The target is dihydrofolate reductase from the Patescibacteria group.

Target sequence: MSAELSLIVAHDDKLGIAKNGLIPWHISADLKHFKKITYGYPIIMGRKTHQTIGQPLPGRTNIVVTRDSNYSAPGCLITHSLDEAINLAQSHDDRELFVIGGGELYRQTIDQADRLYVTKIEGDFGCDTFFPDYSRFKLTSQTKSQEGDYHFSFITLENPSFDSAPGST

Starting minibinder sequence: MTLKEARDIAASLIEERGWSRKYYYGYLEIFIKEYSKKIGKPIEDFTLEDVKDLVELFLKETIE

Predicted structure:
């Protein structure tokens, strides 16, 4: 039995996730939610996401995907393909592993994802990077919340095609 | 101190800890205002120690 593959993302009404390489909203509750969900699990990210964060996130195995053979990320595990990153994450945890961004990694992984953790933020923030369509995933949990003028929901969705059947390879 | 001064000091302390100033700067204005309400102290009365304390709380709740 291998670890479940989860994606965790915040997006606006247009599936937007970033503008000019940065998150255009600033919701502290979403940072707290991200920590709560991912803490103690492997996290997989692209090079630009790692550069944006600035150092390895504590309490999590940080795995960076990059084609740059010279890329240095102290405190992180560096991989050069998505398959390598997933295999490495599975060697560190047999429960769950998380893709945390960016847009290219989300696009490459969503079809094989078992679960999505989505923060759905009301509004159009003029993003230039987007999360893929996930309409086939089944909503299993939703919690509405508010912080200042931000209105958002924490949503969990499951892939209906990938039940955790015994003997799945 | 002013809100801008508190925010800039907080951003510098976050950067000193190795975290991205650019990424976290936008969260600090709202967090400082909420911290001011939490401790019952107007921002103009903040000391350096108040800003250090709010940065520790911010990092503990969101990153560390």

All structures and binding changes here are computed predictions, not measurements.

## Design 1: E61A

Binder E61, in helix 3, packs against target K32 and forms a salt bridge with it. With E61A, the predicted hold on the target is weaker than that of the starting design, which remains the current lead. No reliable pose emerges, plausibly because alanine cannot pair with the lysine's charge.

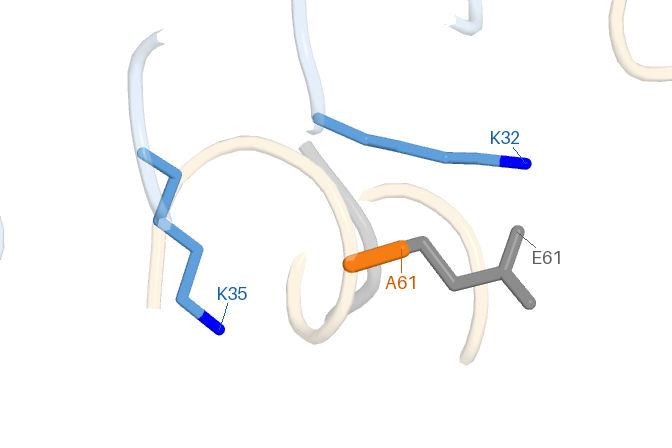
E61A beside target K32 and K35, with the old side chain gray, the new one orange and target residues blue. Each close-up shows one of several predicted models, with close polar atoms joined by dashes; only those that persist from model to model count as bonds in the text.

## Design 2: K22M

Binder K22, in helix 2, rests on target L22. The modelled interface for K22M is worse than the current lead's. Methionine adds contact with target T52, while binder Y23 shifts from target I23 to I53 and binder Y24 leaves target L31. Other contacts form too, but disturbing these tyrosines may outweigh them.

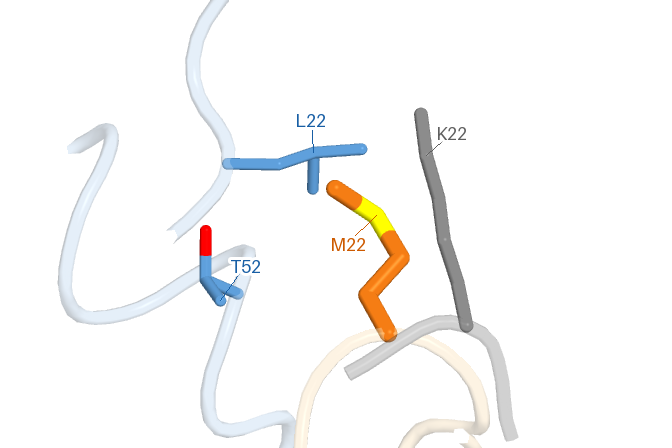
K22M with target L22 and T52.

## Design 3: K22M and G26H

The replacement of binder K22, against target L22, is paired with one at binder G26, which grazes target H26. This design is predicted to bind far less strongly than the current lead, and its placement is uncertain. Since K22M alone costs less, histidine probably adds a penalty, perhaps by crowding the space glycine leaves.

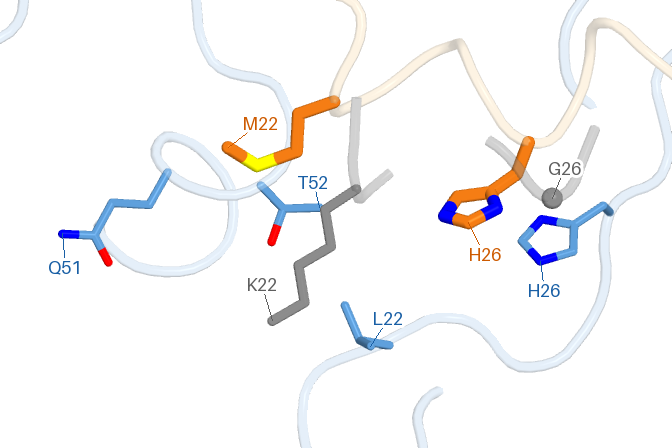
K22M and G26H with target L22, H26, Q51 and T52.

## Design 4: E34T and E61Q

Binder E34, in helix 2, only brushes target E147, while binder E61 pairs with target K32. The computed effect on binding is a large reduction, with no dependable pose. Glutamine, like alanine, removes the charge at 61, though E34T may share the cost.

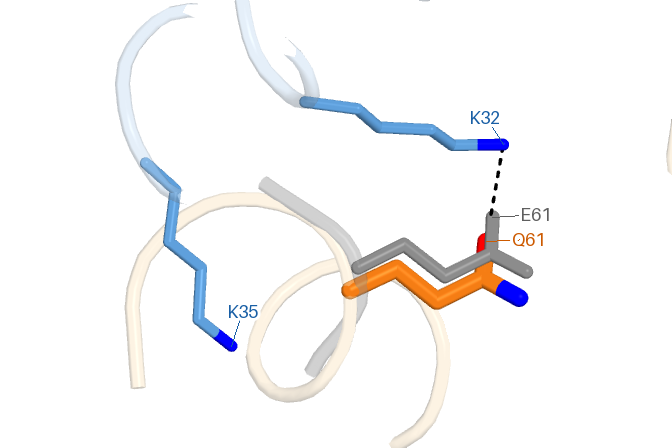
E61Q with target K32 and K35.

## Design 5: G18S

Binder G18 lies in the loop after helix 1, just reaching target G54 and Q55. G18S performs far worse than the current lead in the prediction and cannot be placed reliably. The turn may need backbone angles that favor glycine, or lack room for a side chain.

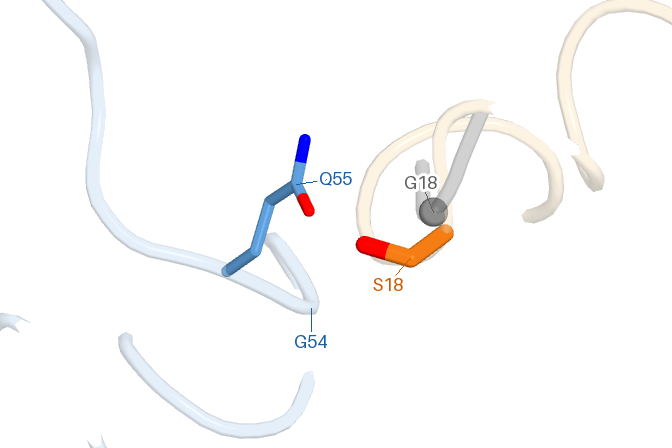
G18S, overlaid on the earlier design's pose, with target G54 and Q55.

## Design 6: K22N and T62I

Binder K22 touches target L22, and binder T62, in helix 3, lies against target L31. With both replacements, the predicted hold is much weaker. The pose is too uncertain to explain the loss or assign it to either one.

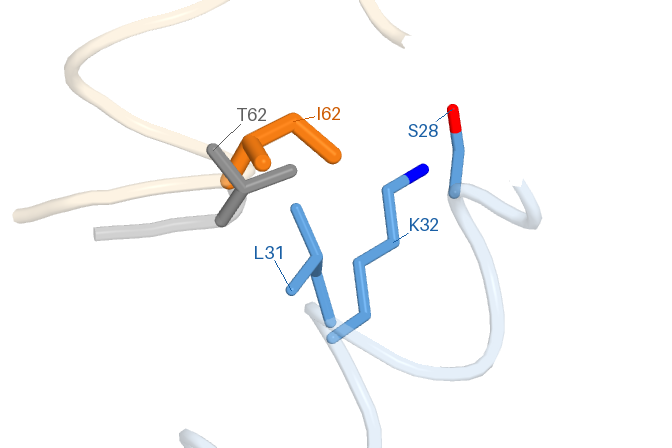
T62I with target S28, L31 and K32.

## Design 7: Y27I

Binder Y27, in helix 2, lies across target H26, I27 and L31. The modelled interface for Y27I is far worse than the current lead's, with no settled pose. A shorter, branched side chain probably cannot cover this patch as a flat ring does.

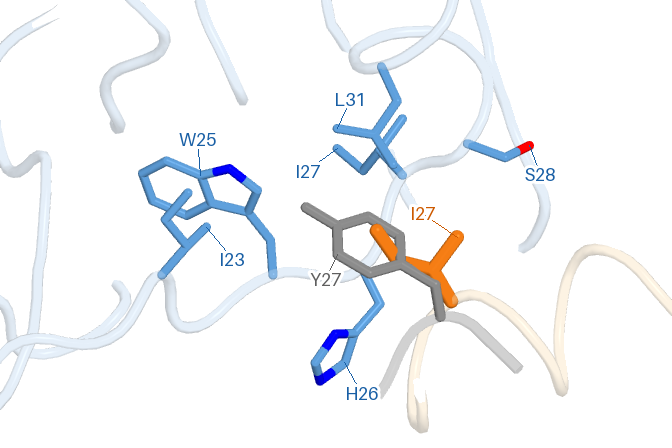
Y27I with target H26, I27, L31 and their neighbors.

## Design 8: Y27K and E64R

Binder Y27 covers target H26, I27 and L31, and the binder's terminal E64 rests on target P58. The design is expected to bind far less strongly and has no trustworthy pose. Losing the ring again is a plausible cause, although added positive charge near target K32, K35 and R60 could contribute.

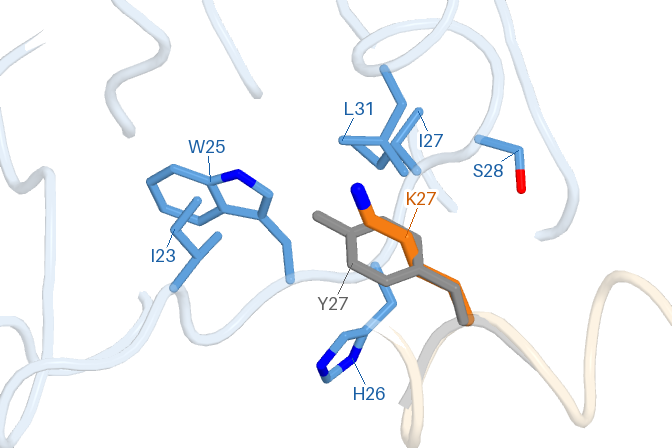
Y27K, overlaid on the earlier design's pose, with target H26, I27, L31 and their neighbors.

## Design 9: W19Y and Y35F

Binder loop residue W19 packs against target Q55, L57 and P58, while binder Y35, in helix 2, has no consistent target contact. The computed effect on binding is an improvement, and this becomes the current lead.

Binder Y19 keeps target Q55 and P58 but releases L57. Binder I63 now also meets target P58, and binder R17 loses its backbone hydrogen bond to target Q55. The smaller ring may let the binder settle differently, but F35, still without steady contact, could instead help through the fold.

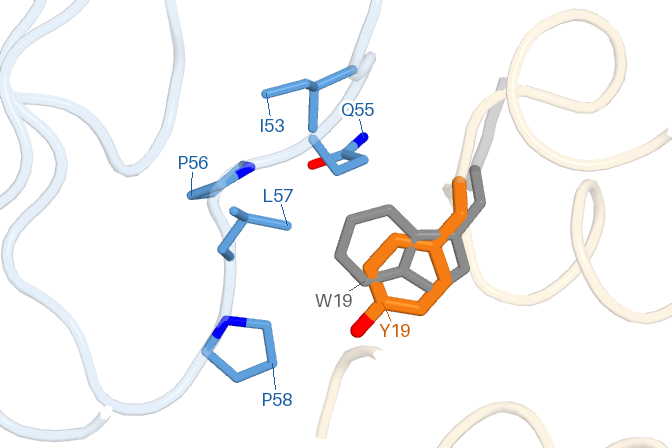
W19Y with target Q55, L57, P58 and their neighbors.

## Design 10: T62M

Binder T62 sits against target L31. T62M performs worse than the current lead in the prediction, so threonine stays. Methionine reaches target S28 and K32 as well as L31, so the contacts do not explain the loss; this spot may suit a compact, polar residue.

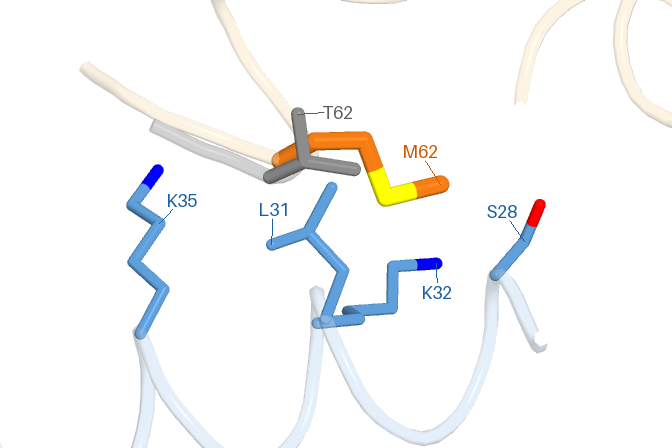
T62M with target S28, L31, K32 and K35.

## Design 11: K22A and I63V

Binder K22 touches target L22, while binder I63 packs on target P58 and makes a backbone hydrogen bond with target R60. The predicted hold is stronger, and both replacements enter the current lead.

Binder V63 preserves both interactions, and A22 has no lasting target contact, so the L22 contact appears dispensable. Alanine may stabilize helix 2 without disturbing its neighbors, though neither replacement is tested alone.

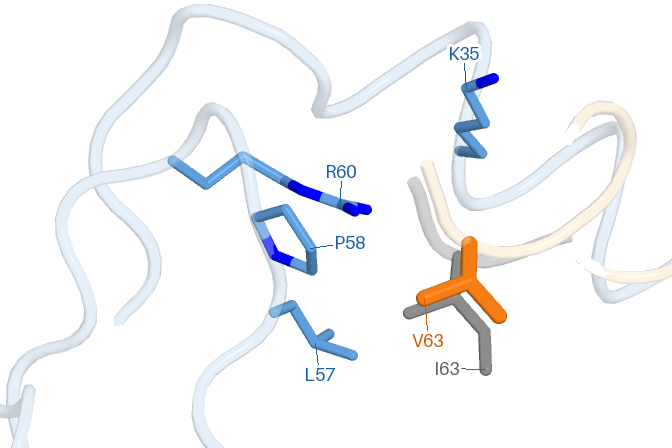
I63V with target K35, L57, P58 and R60.

## Design 12: Y27F

Binder Y27 still spans target H26, I27 and L31. The modelled interface for Y27F is worse than the current lead's. Phenylalanine keeps those contacts and adds target I23, but binder Y19 loses target P58 and binder Y23 loses target I53. The ring seems to preserve docking, while the hydroxyl may help set its position.

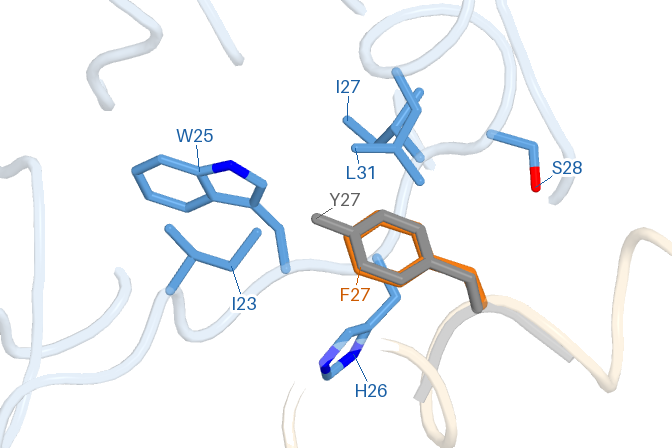
Y27F with target I23, H26, I27, L31 and their neighbors.

## Design 13: I30G

Binder I30, in helix 2, presses against target E147 and Y150. I30G is predicted to bind more strongly and becomes the current lead. Glycine only skims target S28 and E147, while binder F31 gains packing on target S28. Glycine usually destabilizes a helix, but here removing bulk probably lets the helix sit closer.

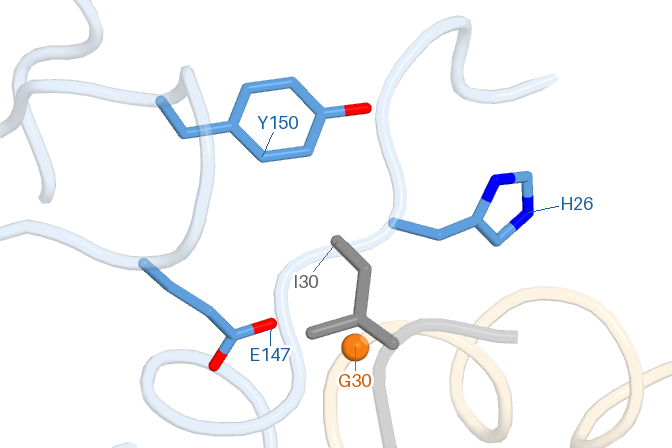
I30G with target H26, E147 and Y150.

## Design 14: Y24S and E34Q

Binder Y24, in helix 2, packs on target L31 and hydrogen bonds to target Q55; binder E34 brushes target E147 and G148. The computed effect on binding is a large reduction, and the pair is dropped.

Binder S24 keeps neither interaction, and Q34 remains marginal. Binder S20 gains hydrogen bonds to the backbone of target T52 and I53, but binder Y19, Y23 and F31 all lose packing. Removing a tyrosine that links two target regions is the likelier cause.

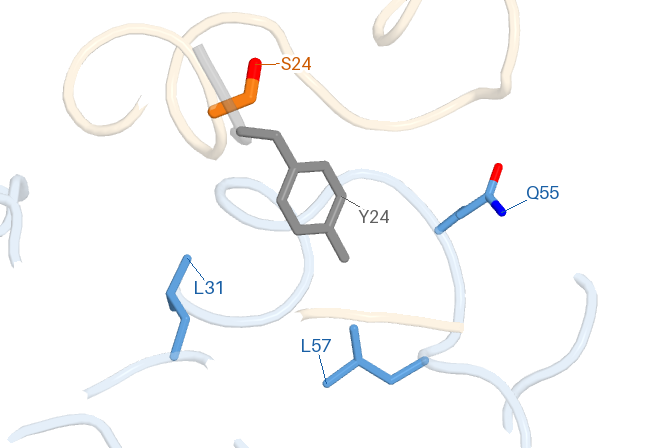
Y24S with target L31, Q55 and L57.

## Design 15: I14V and V63I

Binder I14, in helix 1, has no consistent target contact, while binder V63 meets target P58 and bonds through its backbone to target R60. The design performs better in the prediction and becomes the current lead. Both positions keep their contact patterns, leaving the gain unexplained. Isoleucine and valine have now each appeared at 63 in an improved design, so either seems acceptable.

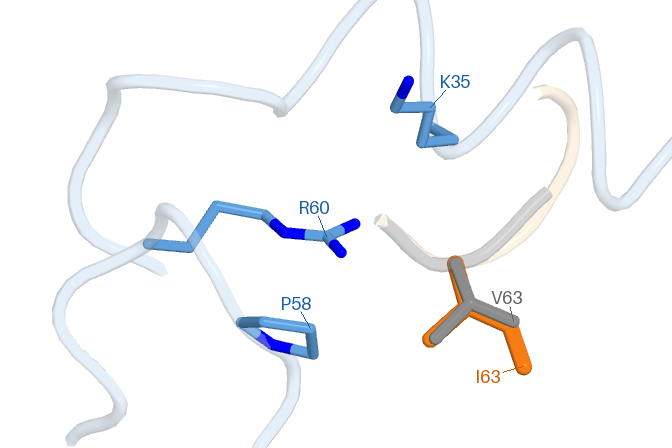
V63I with target K35, P58 and R60.

## Design 16: Y19Q and G30R

Binder Y19 rests on target Q55 and P58, and binder G30 lies just within reach of target S28 and E147. With these replacements, the predicted hold is much weaker than the current lead's.

Binder R30 packs on target E147 and Y150 and forms a salt bridge with E147, but Q19 only grazes the target. Binder S20 loses its backbone hydrogen bond to target Q55, and binder T62 leaves target K32. Both the missing ring and the restored bulk at 30 could be responsible.

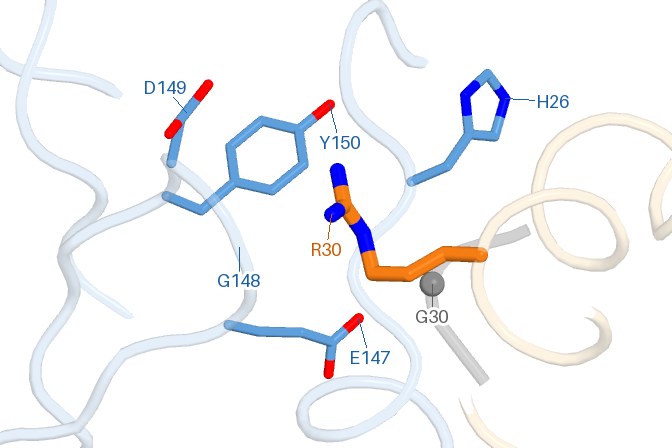
G30R with target E147, Y150 and their neighbors.

## Design 17: E34Q and E64D

Binder E34 lightly touches target E147 and G148, and binder E64 makes a backbone hydrogen bond with target Y39. The modelled interface is worse, so the current lead stands.

Binder Q34 packs on target E147 and hydrogen bonds to it and to target S28, while D64 switches its backbone bond to target K35. The shifted terminus may cost more than those bonds supply. The milder loss here also suggests that Y24S matters in design 14.

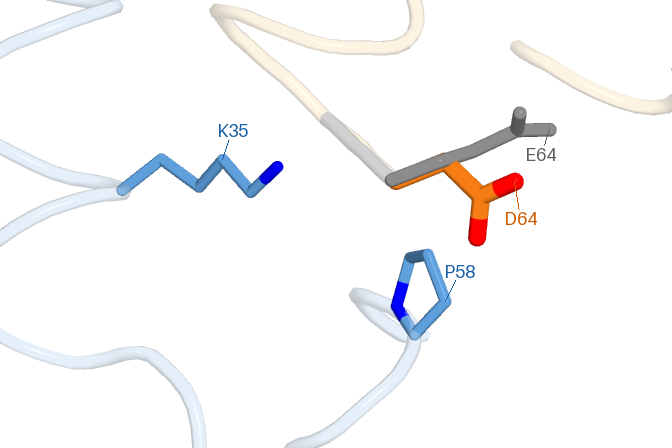
E64D with target K35 and P58.

## Design 18: Y27W and K60V

Binder Y27 covers target H26, I27 and L31, and binder K60, in helix 3, makes a backbone hydrogen bond with target K35. The design is expected to bind less strongly than the current lead and is not kept.

Binder V60 retains its bond. W27 adds packing on target I23 and a hydrogen bond to the backbone of target I27, and binder E34 gains a salt bridge with target K32. These gains leave the loss unexplained; tryptophan may fit less well, or valine may weaken helix 3.

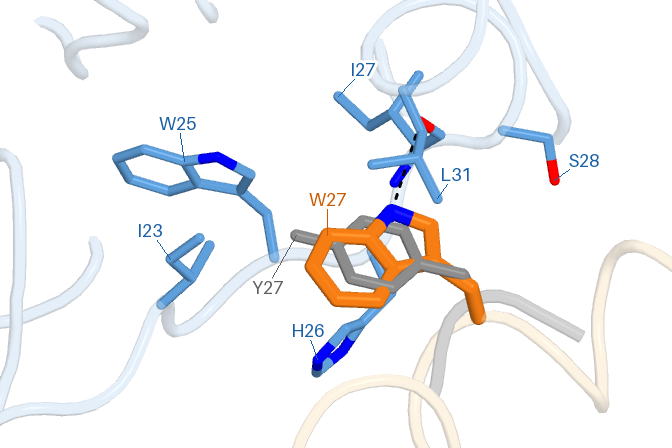
Y27W with target I23, H26, I27, L31 and their neighbors.

## What the target favors

Design 15 is the best overall, carrying I14V, W19Y, K22A, I30G and Y35F. It is predicted to bind far better than the start, with a confidently modelled interface.

Final sequence: MTLKEARDIAASLVEERGYSRAYYYGYLEGFIKEFSKKIGKPIEDFTLEDVKDLVELFLKETIE

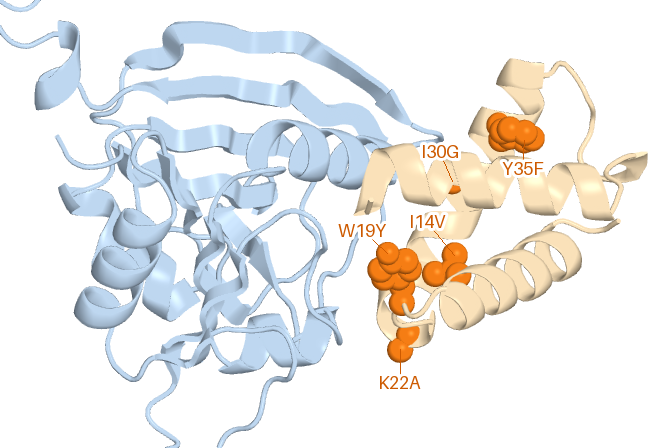
The final complex, with the target pale blue, the binder pale orange and side chains that differ from the start as orange spheres.

The predictions favor aromatic side chains along the binder's first loop and helix 2. Binder Y27 covers target H26, I27 and L31, and no substitute tried improves on it. Binder Y24 links target L31 and Q55, Y19 rests on target Q55 and P58, and Y23 and F31, never replaced, meet target T52 and I53, and target S28, respectively.

At the binder's C-terminus, they favor acidic E61 facing target K32, compact T62 against target L31 and K32, and isoleucine or valine at 63 against target P58. Backbone hydrogen bonds from binder K60, I63 and E64 reach target K35, R60 and Y39, respectively.

Small residues are favored where the surfaces approach closely: glycine at binder 18, 26 and 30, and probably alanine at 22. The predictions argue against filling those spaces, removing the aromatic rings or neutralizing binder E61. Extra contacts alone are a poor guide, since several designs that gain them are predicted to bind less well.